Student: The target is a TF-B3 domain-containing protein from Heracleum sosnowskyi, with this sequence: MDSTSKFFKLLSRGDCLLTHLFVPHVFCEKYASAIPLTVKMIVRNGYEIWVDFDKKNERFIGLGYFFSHFSLVGGQSLVFEYIGGFNFKVSIFGLDGSEIEYPNIVHHLQSCRPRNGLLYTENRYLYEKLVV

The starting minibinder is: MSELEKLIEESAKIIKDNNISLNAPKLIEKLLKVYAKGDKEEREKIKKIIGVLFYNIFGDKIESSKLIAEFEVDDKTFVLYIDLNKGSVEIEEV

Structure prediction before any mutation:
Amino acid sequence: MDSTSKFFKLLSRGDCLLTHLFVPHVFCEKYASAIPLTVKMIVRNGYEIWVDFDKKNERFIGLGYFFSHFSLVGGQSLVFEYIGGFNFKVSIFGLDGSEIEYPNIVHHLQSCRPRNGLLYTENRYLYEKLVV
Amino acid sequence: MSELEKLIEESAKIIKDNNISLNAPKLIEKLLKVYAKGDKEEREKIKKIIGVLFYNIFGDKIESSKLIAEFEVDDKTFVLYIDLNKGSVEIEEV
């Protein structure tokens, strides 16, 4: 039987302004040891973003582009599903309670929040293309 | 009319009137506020109402039957273990 790998969050205005989102403690007790410090949020329209998982404080950090892309300002509901590895599937429900009409994908150049200040994946890709 | 009776009427109206999604999360917070102070019988009624509300919001929209929700109400934290197939909830105060 699948244990509870999904959790619900009601977004506050504060969450959207701070671009942080706390993860239920019970979920973290069960899954945090398996979840890496950088995770991928996947939405069914194909949108993907990398965010930090602050394991110590049990929260996602770096959700600014995510909230901006989906015009989330508070009052919306989210359902997160951990699907293994670094992957989370996210479903977004608008103020009317229906799953939103997802916008066209706009990919942001910075999808990870590097602690060392390096845009490592993008720069490495460019160097590999130039050398080859 | 008691606070719980008002909330029961509000819950029934929301379920019937197809406006569940706009008001249900805030109603769940109100129900948890009464739950925190309620006796055993009141707590069981409130758990049933919350379960039905979640079922009506998400029951046919999320393929998995179970989710966790966490609500902070009046400096208390409640963890809800929701079974969408049954329309039921277990509540843990942490």
């Amino acid at each position: 039987m699948d244990s509870t790998s999904k959790f619900f969050k009601l977004l506050s205005r504060g969450d959207c302004l701070l671009t942080h989102l706390f993860v239920p403690h019970v979920f973290c007790e069960k899954y945090a040891s398996a979840i890496p410090l950088t995770v991928k949020m996947i939405v069914r329209n194909g949108y993907e973003i990398w965010v930090d998982f602050d394991k110590k404080n049990e929260r996602f950090i770096g959700l600014g582009y995510f909230f901006s892309h989906f015009s989330l300002v508070g009052g919306q509901s989210l359902v997160f599903e951990y699907i293994g590895g670094f992957n989370f599937k996210v479903s977004i429900f608008g103020l009317d309670g229906s799953e939103i009409e997802y916008p066209n994908i706009v990919h942001h150049l910075q999808s990870c929040r590097p602690r060392n200040g390096l845009l490592y994946t993008e720069n490495r890709y460019l160097y590999e293309k130039l050398v080859v | 009319m008691s606070e719980l009776e008002k909330l029961i009427e509000e819950s029934a109206k929301i379920i019937k009137d197809n406006n569940i999604s706009l008001n249900a999360p805030k109603l769940i917070e109100k129900l948890l506020k009464v739950y925190a102070k309620g006796d055993k019988e009141e707590r069981e009624k409130i758990k049933k109402i919350i379960g039905v509300l979640f079922y009506n919001i998400f029951g046919d929209k999320i393929e998995s039957s179970k989710l966790i929700a966490e609500f902070e109400v009046d400096d208390k934290t409640f963890v809800l273990y929701i079974d969408l197939n049954k329309g039921s909830v277990e509540i843990e105060e942490v």

Tutor: All structures and effects described here are a structural model's predictions, plausible but untested by experiment.

Student: What do the binder replacements L67G and E70L do?

Tutor: Together they are expected to reduce affinity. In the starting design, our reference, both sit on the first strand, Leu67 against target Lys6 and Glu70 against target Pro24. The variant has no reliable placement on the target. Glycine removes a side chain and leucine a charge, so either could be responsible.

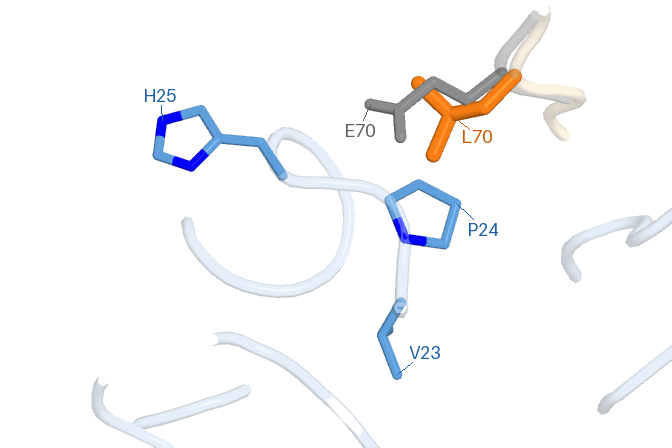
E70L near target Pro24 and His25, overlaid on the reference pose, with the old side chain gray, the new orange and target residues blue. Each close-up shows one of several predicted models, with close polar atoms joined by dashes; the discussion ignores those that don't recur across predictions.

Student: And I68L with E70Y?

Tutor: This pair is expected to reduce affinity too. Binder Ile68 touches target Thr4, Phe7, Pro24 and Phe27, while its backbone hydrogen-bonds to target Lys6 and Phe8. The variant's binding position is uncertain. Leucine favors strands less than isoleucine does, but the bulky tyrosine could also be the cause.

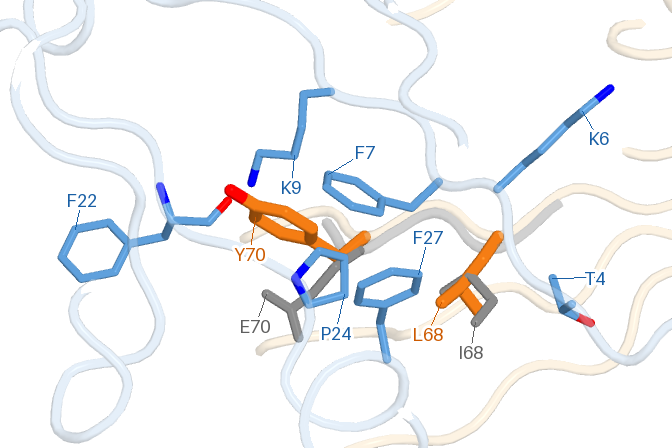
I68L and E70Y overlaid on the reference pose, near target Lys6, Phe7 and Pro24.

Student: What about E63A with Y81H?

Tutor: Affinity is expected to fall. Binder Glu63, in a loop, only grazes target Lys6, and Tyr81, on the second strand, rests on target Val26. No dependable arrangement emerges. Losing a charge near lysine or shrinking the ring over valine might each matter.

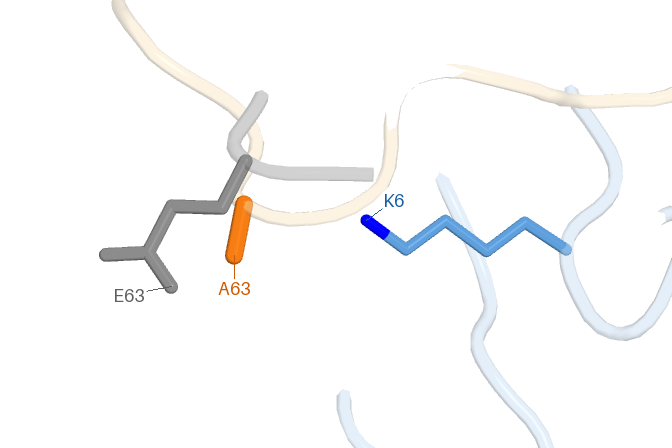
E63A beside target Lys6.

Student: How do A69P and Y81L fare?

Tutor: They are expected to reduce affinity. Binder Ala69 lies against target Phe8, and the variant's contacts are unresolved. Proline lacks a backbone NH and may distort the strand that pairs with the target, though the loss of the Tyr81 ring confounds that reading.

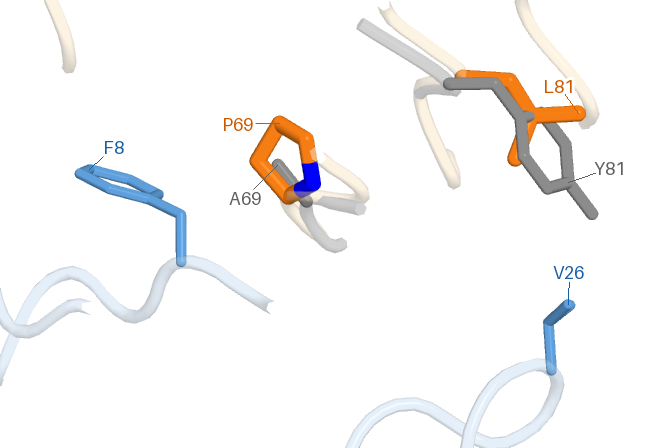
A69P and Y81L overlaid on the reference pose, with target Phe8 and Val26.

Student: What does E70M do alone?

Tutor: A reduction in affinity is expected. Methionine could in principle cover target Pro24 as binder Glu70 does, yet no clear docking results. This isolates the position and suggests that glutamate's polar tip contributes something.

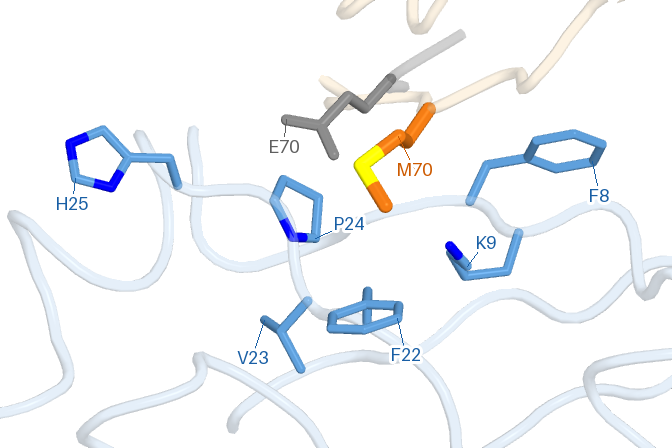
E70M near target Val23, Pro24 and His25.

Student: And F54L, in the binder's third helix?

Tutor: It is expected to reduce affinity. Binder Phe54 only brushes target Phe8, which hardly explains why the variant's placement becomes uncertain. The ring may also support the binder's own packing.

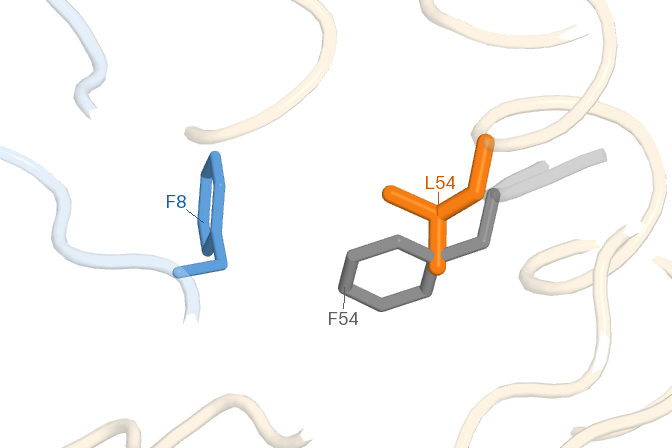
F54L beside target Phe8.

Student: What happens with A69L and E70D?

Tutor: Expected affinity drops, with no trustworthy geometry to inspect. Leucine may crowd target Phe8 where alanine fits. Aspartate keeps the charge near target Pro24 but shortens its reach, and the two effects cannot be separated.

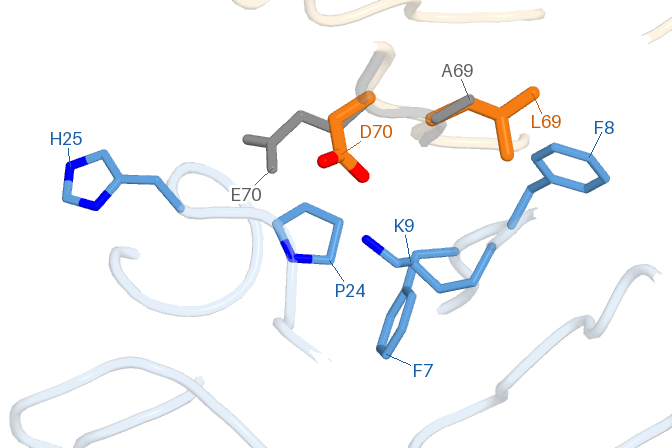
E70D and A69L overlaid on the reference pose, near target Phe8, Pro24 and His25.

Student: What about I15L and A24D, in the first and second helices?

Tutor: The variant is expected to reduce affinity. Neither original residue touches the target consistently, and the new complex is poorly defined, so contacts offer no explanation.

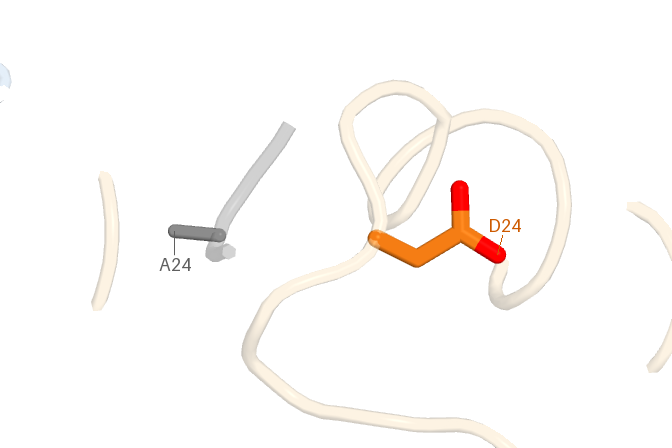
A24D overlaid on the reference pose, with no target residue near enough to draw.

Student: And I62W with L67Q?

Tutor: These are expected to lower affinity. Binder Ile62, in a loop, lies against target Lys6 and Val79, and Leu67 shares the lysine. The variant finds no convincing fit. Tryptophan may be too large here, or glutamine too polar for the lysine's hydrocarbon stem.

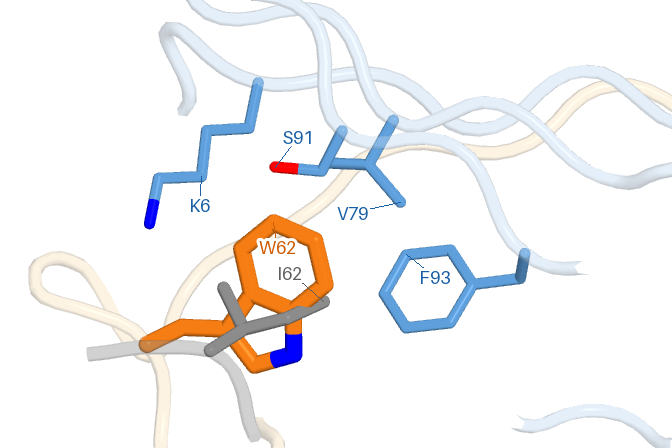
I62W overlaid on the reference pose, near target Lys6, Val79 and Phe93.

Student: How does E63D combine with E70L?

Tutor: Reduced affinity is the expectation, again without a settled binding position. Aspartate preserves the charge near target Lys6, while leucine removes the one beside target Pro24. The latter would fit the E70M result, but neither replacement is isolated.

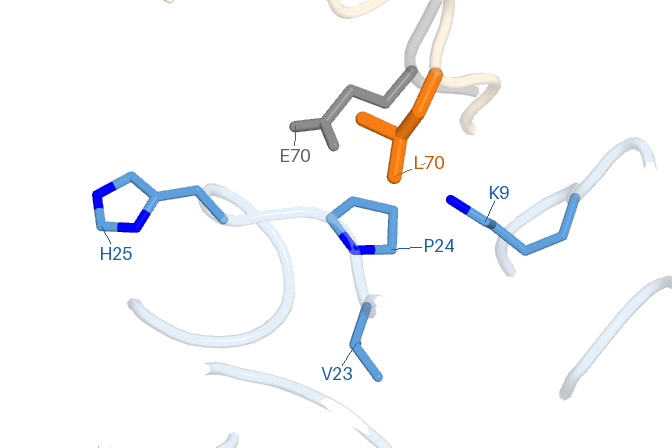
E70L overlaid on the reference pose, near target Lys9, Pro24 and His25.

Student: What do I57L and K61L do?

Tutor: They are expected to enhance affinity, and this variant becomes the reference. In the binder's loop, Lys61 only skims target Phe93, whereas Leu61 packs against it, plausibly because a nonpolar side chain suits the ring. Position 57, in the third helix, goes from no consistent contact to a light touch on target Gly97. The binder also shifts, bringing its Ile20 against target Asp96. Neither replacement can take sole credit.

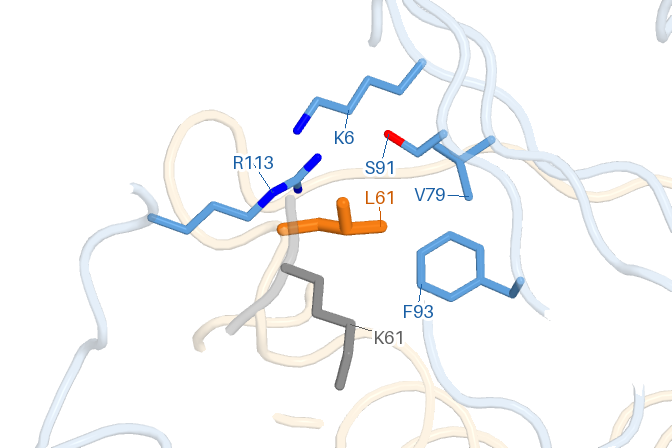
K61L near target Val79 and Phe93, with the old binder overlaid on the new pose.

Student: What about A12V with F58M?

Tutor: Affinity is expected to stay about the same, so the reference stands. Like Phe58, the loop's Met58 contacts target Phe8 and Phe93, and it adds target Val79. Val12, in the first helix, newly grazes target Tyr127 and Val131. As the binder shifts, its Ser21 gains hydrogen bonds to the backbone of target Leu95 and Gly97, but its Ile20 leaves target Asp96 and its Phe71 leaves target Phe8. Gains and losses may cancel.

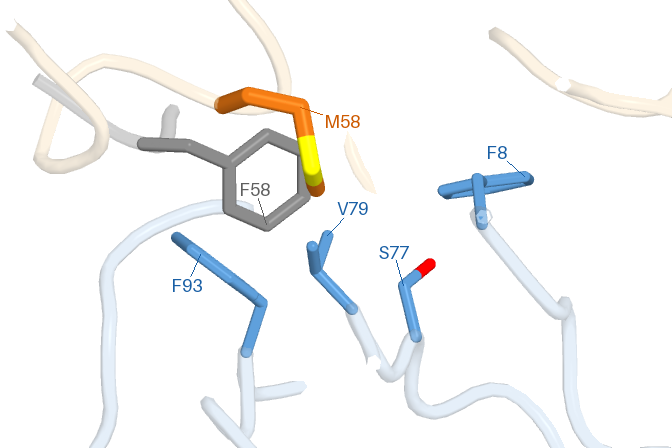
F58M among target Phe8, Val79 and Phe93.

Student: And F58L with I68T?

Tutor: That combination is expected to reduce affinity, and its contacts cannot be assigned reliably. Leucine keeps position 58 nonpolar, while threonine puts a hydroxyl where binder Ile68 meets target Thr4 and Pro24. Weaker packing there is plausible, but leucine's shape may matter too.

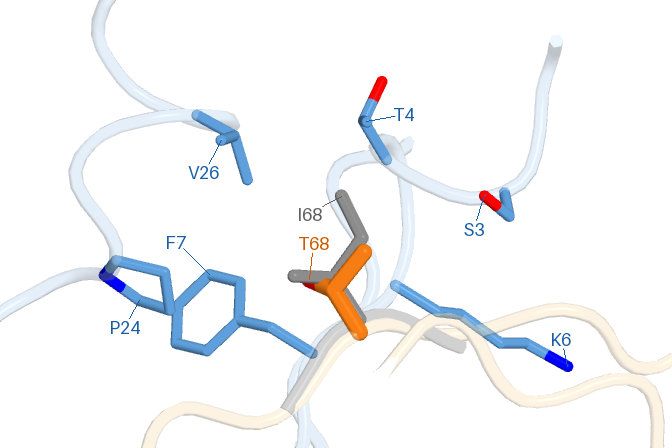
I68T near target Thr4, Phe7 and Pro24.

Student: What does F58V do alone?

Tutor: It is expected to enhance affinity greatly, giving a new reference. Valine retains the contacts with target Phe8 and Phe93, and the binder repositions. Its Asn18 and Ile20 form backbone hydrogen bonds with target Asp96 and Leu95 respectively, and its Ser21 bonds to the backbone of target Gly75, although its Phe71 loses target Phe8. The compact side chain may let the binder settle closer, an advantage not evident in the methionine or leucine variants.

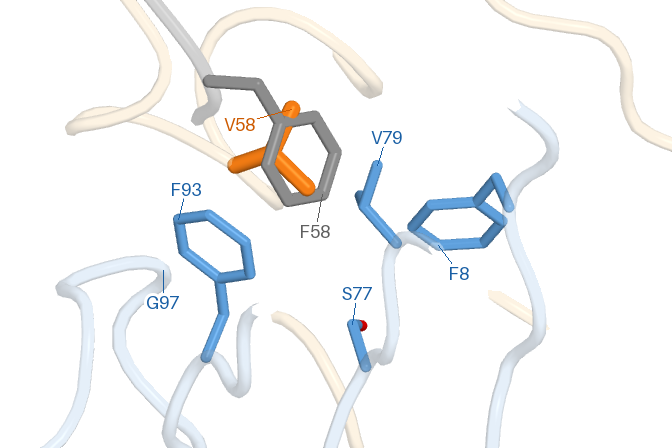
F58V near target Phe8, Val79 and Phe93.

Student: And G59K, next along the loop?

Tutor: Enhanced affinity is expected, and it is carried forward. Binder Gly59 already shares a backbone hydrogen bond with target Gly97. Lysine keeps it, packs against that glycine and adds a hydrogen bond to the backbone of target Asp96. This extra hold seems to outweigh a new approach between like charges, binder Asp60 and target Glu99.

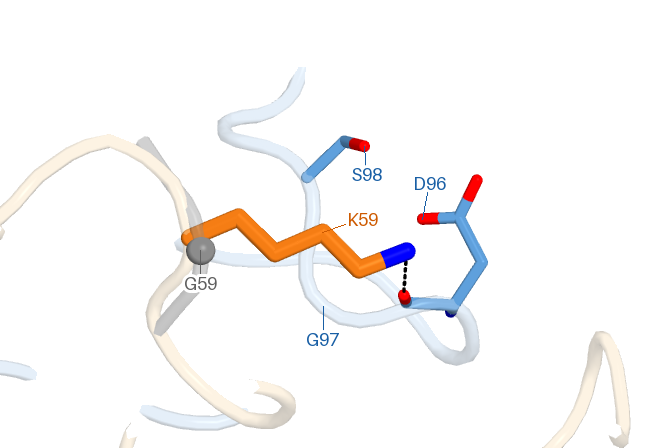
G59K beside target Asp96, Gly97 and Ser98.

Student: How does F54M fare?

Tutor: It is expected to reduce affinity sharply. In the current reference, binder Phe54 sits against target Phe8, and with methionine the docking becomes uncertain. Since leucine also lowers predicted affinity, the flat, rigid ring probably matters more than greasiness alone.

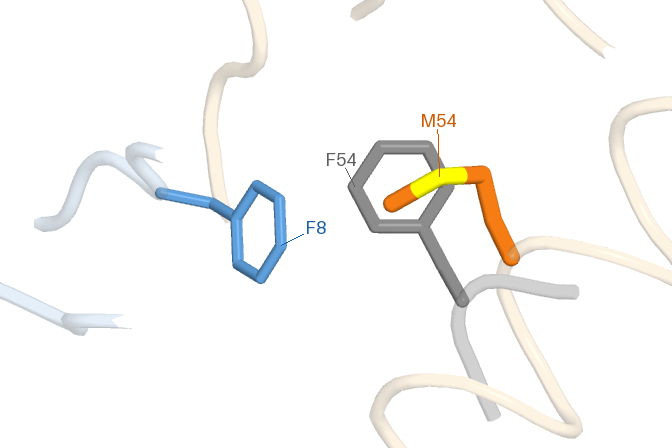
F54M beside target Phe8.

Student: What about L61F with L67T?

Tutor: A large reduction in affinity is expected. Binder Leu61 covers target Val79 and Phe93, and Leu67 covers target Lys6 and Val79. The variant has no well-defined position. Phenylalanine may overfill the site, or threonine may leave it exposed.

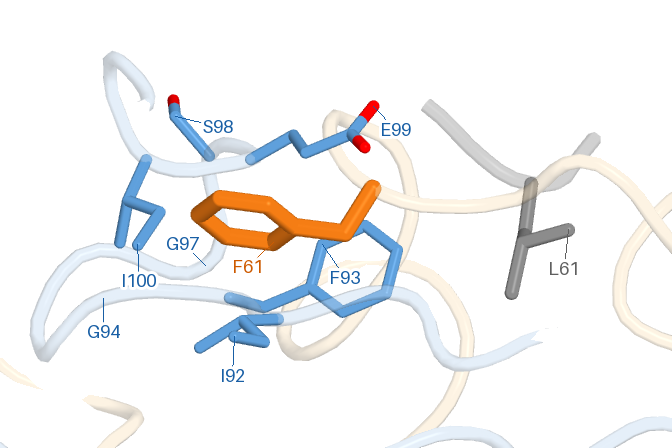
L61F overlaid on the reference pose, near target Phe93, Gly97 and Glu99.

Student: And S21G with P25G, in the second helix?

Tutor: The pair is expected to enhance affinity and becomes the reference. Binder Gly21 keeps the backbone hydrogen bond with target Leu95, but loses serine's packing there and its other bonds to target Gly75 and Leu95. Gly25 only brushes target Leu10, which Pro25 rests on. These losses do not explain the gain, though the glycines might relieve strain.

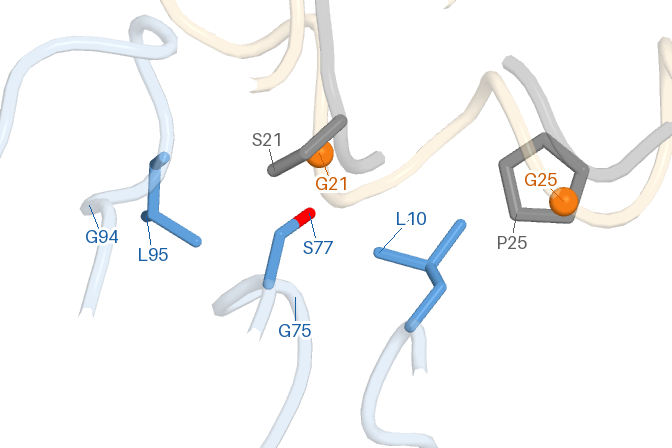
S21G and P25G near target Leu10, Gly75 and Leu95.

Student: Which design is best overall?

Tutor: That one, which carries S21G, P25G, I57L, F58V, G59K and K61L. It has a confidently modelled interface and far higher predicted affinity than the start. Its sequence is: MSELEKLIEESAKIIKDNNIGLNAGKLIEKLLKVYAKGDKEEREKIKKIIGVLFYNLVKDLIESSKLIAEFEVDDKTFVLYIDLNKGSVEIEEV

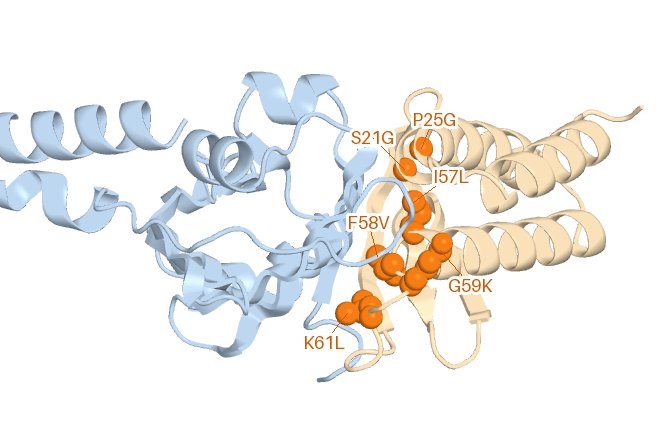
The final complex, with the target pale blue, the binder pale orange and side chains that differ from the start as orange spheres.

Student: So what does this target want from a binder?

Tutor: The predictions favor nonpolar cover over target Phe8, Val79 and Phe93: an aromatic ring at binder position 54, compact valine at 58 and leucines at 57, 61 and 67. They also favor backbone pairing on either side. Binder Ile68 bonds to target Lys6 and Phe8, while binder Asn18, Ile20, Gly21 and Lys59 hold the target loop from Leu95 to Gly97, with lysine preferred over glycine at 59.

At the edges, binder Glu70 touches target Pro24 and bonds to the backbone of target His25, and binder Glu63 forms a salt bridge with target Lys89. Glycines at 21 and 25 are favored as a pair.

The clearest things to avoid are leucine or methionine at 54, methionine at 70 and a return to phenylalanine at 58. Replacements at binder positions 67 to 69 also look unfavorable, though that evidence comes only from paired changes.